# Mutating a minibinder against ClpS

The target was the ATP-dependent Clp protease adapter protein ClpS, from Pseudomonadota.

Target sequence: MSNWKELTESQQGTEELTKERVEEPPRYHVVLLNDDYTPMDFVVEVLRRFFNMDSEKATEIMLTIHYKGKARCGTYSAEIAETKVDQVVRYAAENQHPLQCSMEKA

Starting binder: GDERRRARRRAFRRAAREVLREADRLPSDPDRPPLTDEAREMLRRLLRRARARGNVRNLRFLARVYVRRGHPREFAEILREVLR

The predicted pose of the binder on its target:
């Protein structure tokens, strides 16, 4: 009868589960930045189009951008965050707005 | 220069009077709580920024937002304050 082996194996199993959680891939926030030129209604359109926000949420995020200087618009894997940044920057450029978008590690 | 800045200020004031007339015609939503002090300060700062730049597009958008939210009286009050 050797309970210490069972306790050791249980502790090892717990460490492996903790290790698996620590190995999750990094996530990134996509951030919109305020500027003096991009119209508020265009920012709302961007938030609805690329971040799947309804009108009320998009308006709240837009107001936050203007009042606080920036806002997080969503959190994604690195690949998806990069795609979101590219989509926003290209769309803003097509509409001749200098809207800035970046990503930050979560 | 100065003439362009004065023209932008005049256009902003004209748009503001139009917006105020529209807001004054609308009842407040009695079921909607008043704006918090933080929300009022935020709106005040946004309207001051729009005024400084003569940004009529943002002024009109902010008016639509606060009318839709049931706050035409509070919007009008703060805009009047900003214009003084």
């Amino acid at each position: 009868m050797s309970n210490w082996k069972e306790l050791t194996e249980s502790q090892q199993g717990t460490e492996e589960l903790t290790k698996e959680r620590v190995e999750e891939p990094p996530r990134y926030h996509v951030v919109l930045l305020n500027d003096d030129y991009t119209p508020m209604d265009f920012v709302v359109e961007v938030l609805r189009r690329f971040f799947n926000m309804d009108s009320e949420k998009a308006t709240e995020i837009m107001l936050t951008i203007h009042y606080k200087g920036k806002a997080r618009c969503g959190t994604y894997s690195a690949e998806i965050a990069e795609t979101k940044v590219d989509q926003v920057v290209r769309y803003a450029a097509e509409n001749q707005h200098p809207l800035q978008c970046s990503m930050e590690k979560a | 220069g100065d003439e362009r800045r004065r023209a932008r200020r005049r256009a902003f004031r004209r748009a503001a009077r139009e917006v105020l007339r529209e807001a004054d015609r609308l009842p407040s939503d009695p079921d909607r709580p008043p704006l918090t002090d933080e929300a009022r300060e935020m709106l005040r700062r946004l309207l001051r920024r729009a005024r400084a730049r003569g940004n009529v597009r943002n002024l009109r958008f902010l008016a639509r937002v606060y009318v839709r939210r049931g706050h035409p009286r509070e919007f009008a009050e703060i805009l009047r304050e900003v214009l003084r």

All structures and effects on binding were estimates from a structure prediction model, not measurements.

## Round 1

R45H+R57K+N58Q+F61T gave far lower predicted affinity than the starting binder, which remained the template (the best design so far). In the template, binder Phe61 lay against target Met40, Asp41, Val44 and Met62, while Asn58 hydrogen-bonded to the Met40 backbone. The variant had no reliable binding pose. Trading a broad ring for threonine may have cost nonpolar contact, but the mutations were not tested separately.

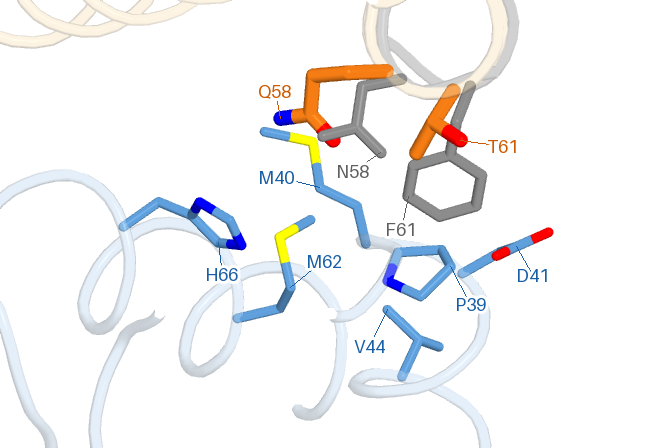
F61T and N58Q overlaid on the template's pose near target Met40, Asp41 and Val44, with old side chains gray, new ones orange and target residues blue. The close-ups each come from a single predicted structure, whose polar contacts are dashed; a bond that most other predictions lack is treated as absent in the text.

## Round 2

L46I raised predicted affinity and was carried forward. Both leucine and isoleucine at this helix 2 position rested on target His66. The branched shape of isoleucine may have fitted better, though the unchanged contact offered no explanation.

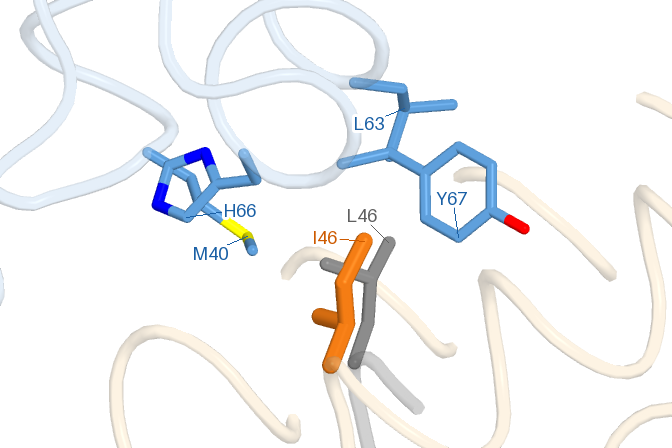
L46I beside target Met40, Leu63, His66 and Tyr67.

## Round 3

R57Y made the binder much less likely to bind, by the model, and was discarded. Arg57, in helix 3, had leaned on target Pro39 and formed a salt bridge with Asp41. Tyrosine made no lasting target contact here, so the charge pair was apparently lost without compensation.

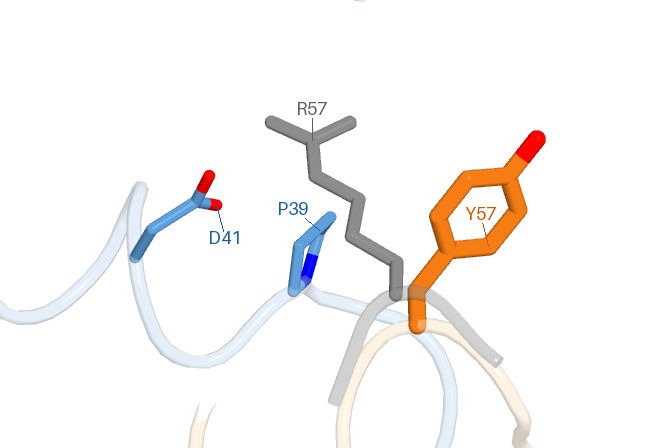
R57Y near target Pro39 and Asp41.

## Round 4

With T36S+A50L+R57Y, predicted affinity was higher, and the variant became the template. Binder loop position 36 stayed clear of the target. Leu50, in helix 2, reached target Met40, which alanine had not. This time Tyr57 lay against Pro39 and Asp41 and hydrogen-bonded to the latter. Binder Ile46 also gained target Leu63, while Phe61 lost Met62 and Arg69 lost its salt bridge to Glu60.

Since R57Y alone had lowered predicted affinity, its effect depended on its companions. Leu50 plausibly helped seat the binder so that tyrosine could engage, although A50L was never tested alone.

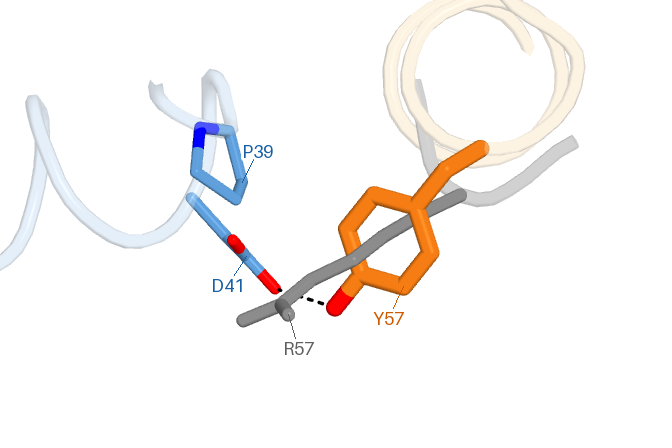
R57Y with target Pro39 and Asp41.

## Round 5

Predicted affinity dropped sharply with A23L+I46K+Y57S+V65F, so the template stood. No dependable pose emerged. Binder position 23 had been outside the interface, but Ile46 had nestled against target Leu63, His66 and Tyr67, a probably poor setting for a charge. Serine removed the ring at 57, and phenylalanine may have crowded target Thr59, where Val65 had sat.

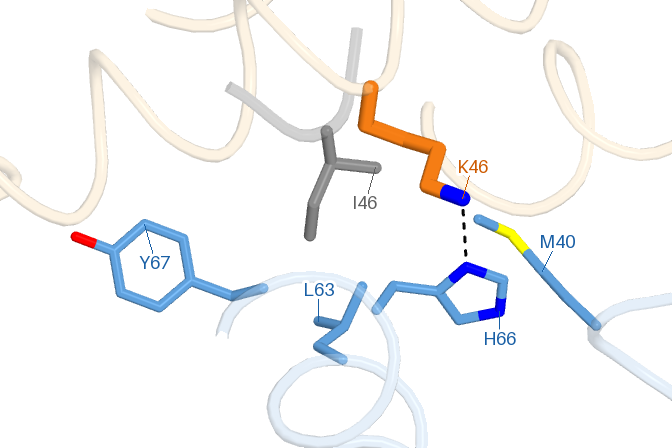
I46K among target Met40, Leu63, His66 and Tyr67.

## Round 6

L50Y left the binder far less likely to bind, by the model, and was rejected. Tyrosine kept leucine's contact with target Met40 and added packing and a hydrogen bond to His66. Binder Asn58 gained a bond to the target Thr38 backbone, but Ile46 lost Leu63. The larger ring may have disturbed the neighboring fit; the contacts alone did not explain so large a loss.

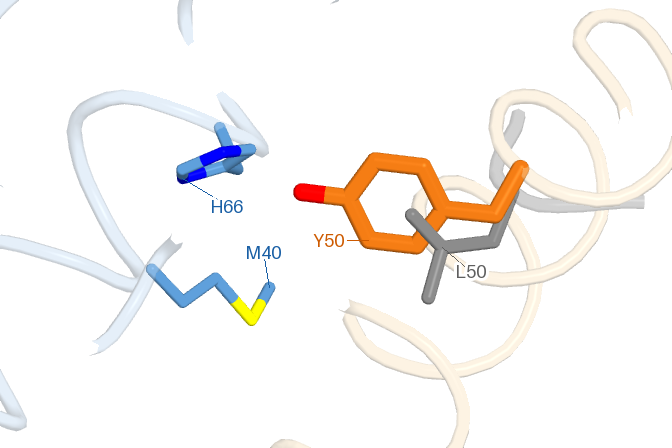
L50Y beside target Met40 and His66.

## Round 7

S28A left predicted affinity essentially unchanged and was not kept. Neither serine nor alanine in this binder loop engaged the target, so the hydroxyl was apparently dispensable.

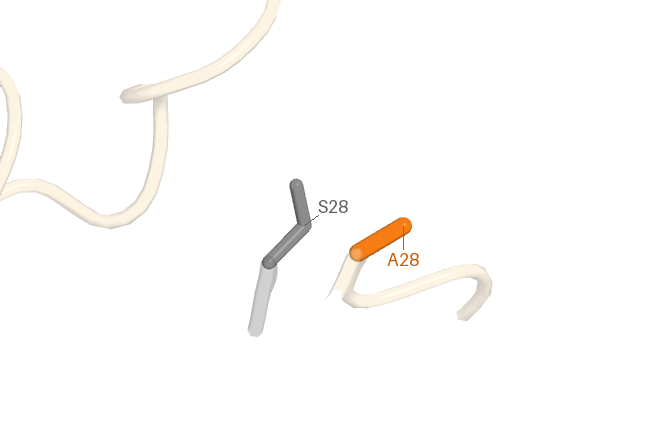
S28A, with no target residue close enough to draw.

## Round 8

For R45A+I46K+Y57D, predicted affinity was much lower, and the template was retained. The model could not place the variant with confidence. Alanine shortened the binder side chain lying on target Tyr67, and lysine again replaced the nonpolar Ile46. Aspartate at 57 would have faced target Asp41, suggesting repulsion where tyrosine had formed a hydrogen bond.

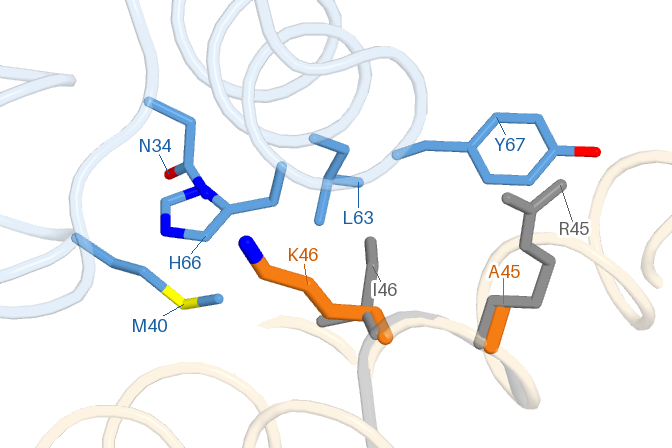
I46K and R45A overlaid on the template's pose near target Leu63, His66 and Tyr67.

## Round 9

R17E+L20R+S28A was about as likely to bind as the template, by the model, and was not adopted. Binder positions 17 and 20, in helix 1, and loop position 28 had no steady target contact before or after, which probably explained why even a charge reversal mattered little.

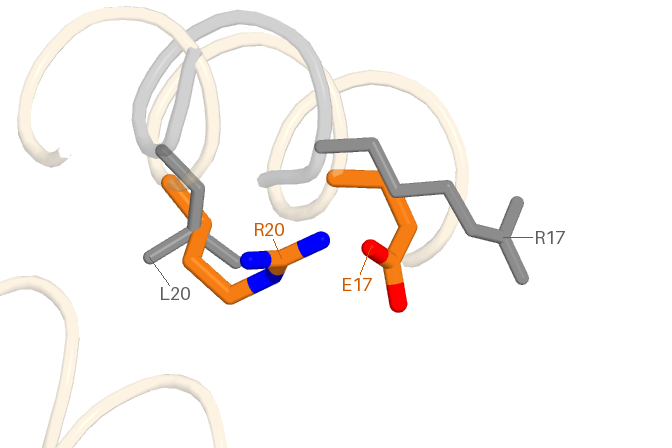
R17E and L20R, with no target residue within drawing range.

## Round 10

E41K+R45Q+N58A+L62I greatly lowered predicted affinity and was set aside. Binder Glu41 had only grazed target Tyr67, on which Arg45 rested. Asn58 had touched Pro39 and Met40 and bonded to the Met40 backbone, and Leu62 had also met Met40. Alanine could not supply asparagine's side-chain hydrogen bond, one possible reason why no reliable pose was found.

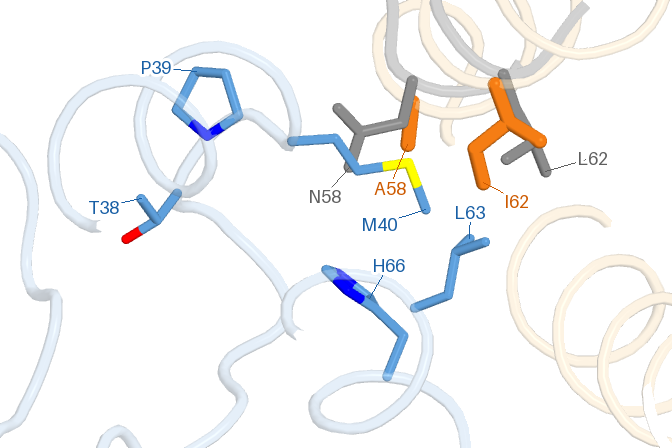
N58A and L62I overlaid on the template's pose near target Pro39 and Met40.

## Round 11

Predicted affinity held level with D2A, and the template stayed. Neither residue at this position, near the start of the binder's first helix, made steady contact with ClpS.

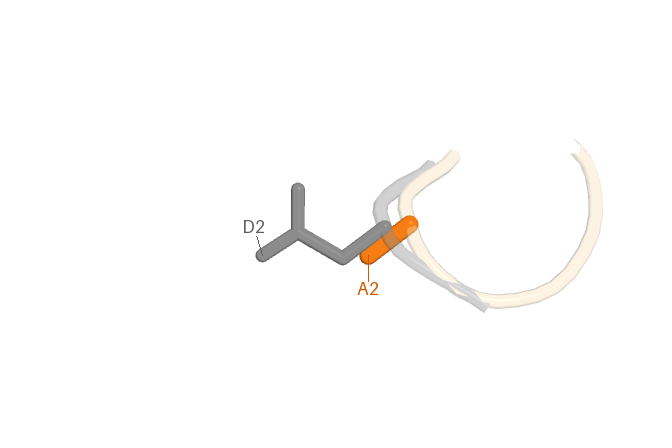
D2A, with no target residue near enough to show.

## Round 12

By the model, R49Y+L50R+F61M was far less likely to bind, and it was dropped. Binder Arg49 had hydrogen-bonded to the target His66 backbone, while Leu50 and Phe61 had both pressed on Met40. Placing a charge beside that methionine and exchanging a rigid ring for a flexible chain may have loosened the nonpolar cluster, but the pose was too uncertain to tell.

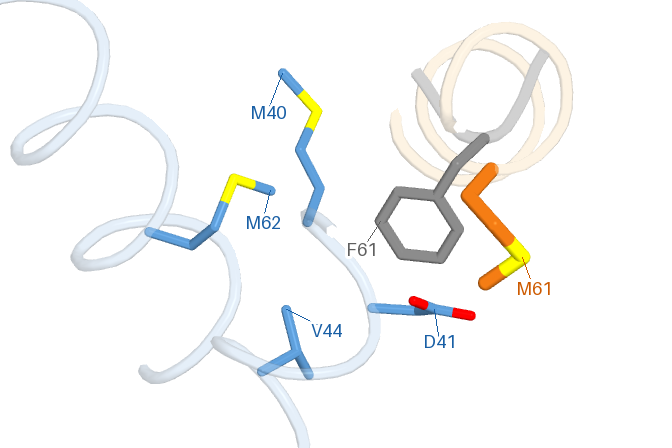
F61M near target Met40, Asp41, Val44 and Met62.

## Round 13

R4A+R45A+R53F+R84Q had higher predicted affinity and became the template. Binder positions 4 and 84 remained outside the interface. Ala45 still touched target Tyr67, suggesting that the loss in round 8 came from the other mutations. Phe53, in helix 2, gave up arginine's salt bridge to target Asp36 but lay against both Asp36 and Tyr37. Aromatic packing may have helped, as might shedding positive charge; the round did not separate these effects.

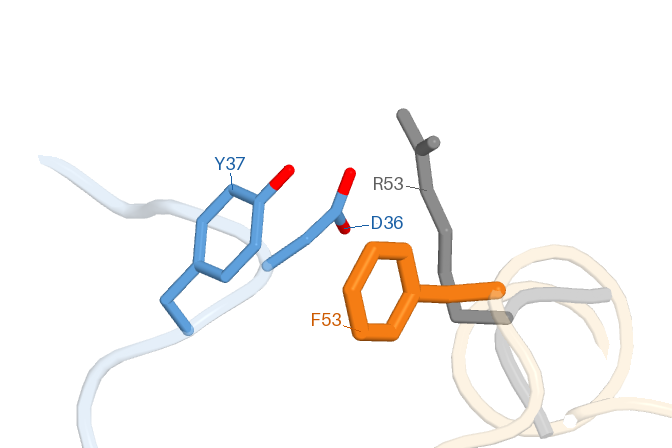
R53F beside target Asp36 and Tyr37.

## Round 14

F53L+N58F+R69I brought a steep fall in predicted affinity and was not retained. No trustworthy pose remained. The mutations removed the binder's ring beside target Tyr37, the amide bonded to the Met40 backbone, and a salt bridge that Arg69 made with Glu60 in this template. Nonpolar replacements at 58 and 69 presumably left those polar partners unsatisfied.

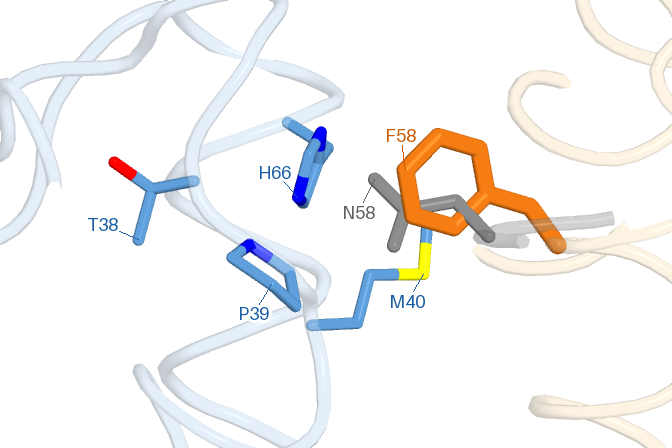
N58F near target Thr38, Pro39, Met40 and His66.

## Round 15

Predicted affinity was lower with M42D, so methionine stayed. Met42, in the binder's second helix, had spanned target Leu63 and Tyr67, whereas aspartate reached only Tyr67. A short, charged side chain was probably a poor cover for this hydrophobic surface.

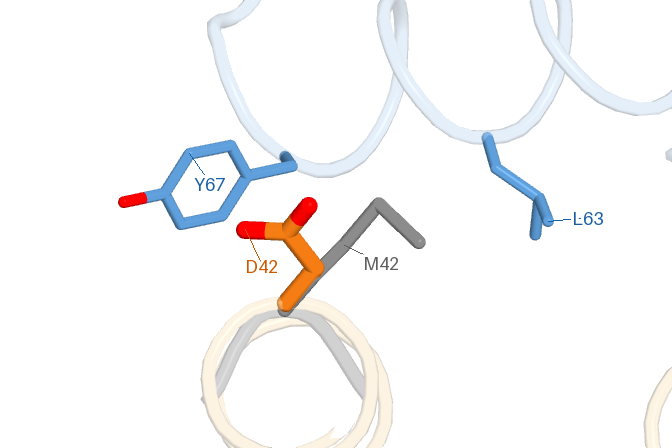
M42D beside target Leu63 and Tyr67.

## Round 16

F53H+N58Y+L62M made binding much less likely, by the model, and the template was kept. The variant lacked a credible pose. Histidine put a more polar ring by target Tyr37, while the other mutations altered the binder's contacts with Met40. Tyrosine may have been too bulky to bond to that backbone as Asn58 had.

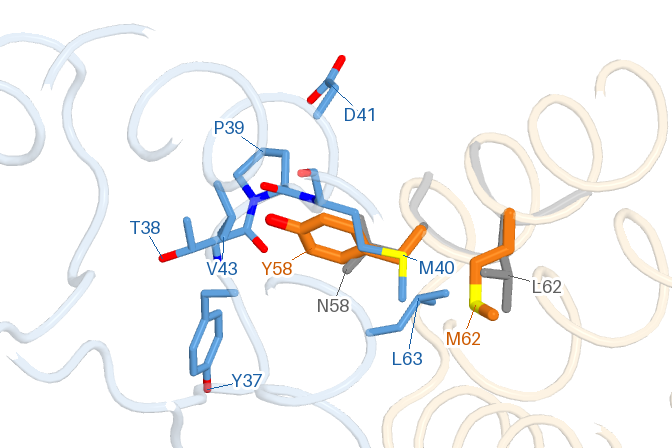
N58Y and L62M overlaid on the template's pose near target Thr38, Pro39 and Met40.

## The final design and the target's preferences

The best design came from round 13, with a confidently modelled interface and far higher predicted affinity than the start. It carried R4A+T36S+R45A+L46I+A50L+R53F+R57Y+R84Q.

Final binder: GDEARRARRRAFRRAAREVLREADRLPSDPDRPPLSDEAREMLRAILRRLRAFGNVYNLRFLARVYVRRGHPREFAEILREVLQ

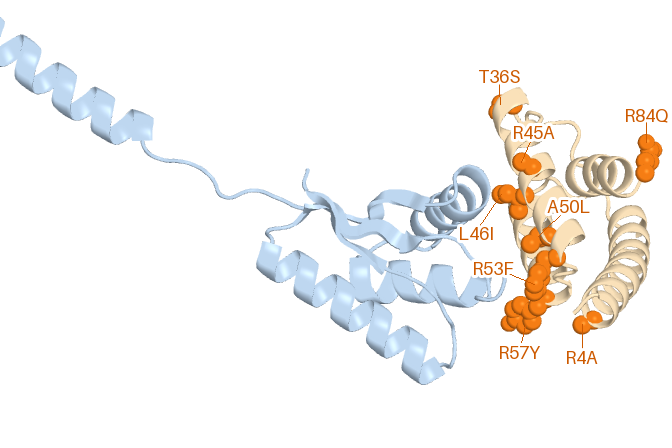
The final complex, with the target pale blue, the binder pale orange and side chains differing from the start as orange spheres.

The predictions favored nonpolar side chains over two target patches. Binder Leu50, Phe61 and Leu62 gathered around Met40, while Met42 and Ile46 covered Leu63 and Tyr67, with Ile46 also meeting His66. Alanine sufficed at 45, and Val65 rested on target Thr59. Rings suited binder position 53, beside Tyr37, and position 57, beside Pro39 and Asp41, though Tyr57 was favored only alongside the other round 4 mutations.

Polar side chains completed the modelled interface: binder Arg49 bonded to the backbone of target His66 and Tyr67, Asn55 to that of Asp36 and Asn58 to that of Met40, while Arg69 paired with Glu60. Every variant replacing Asn58 had far lower predicted affinity, though each carried other mutations.

The clearest changes to avoid were aspartate at binder position 42 and tyrosine at 50, each tested alone. Combined mutations also cast doubt on charges at 46 and 50, aspartate at 57, and loss of the ring at 61. Mutations confined to positions away from the interface made little predicted difference.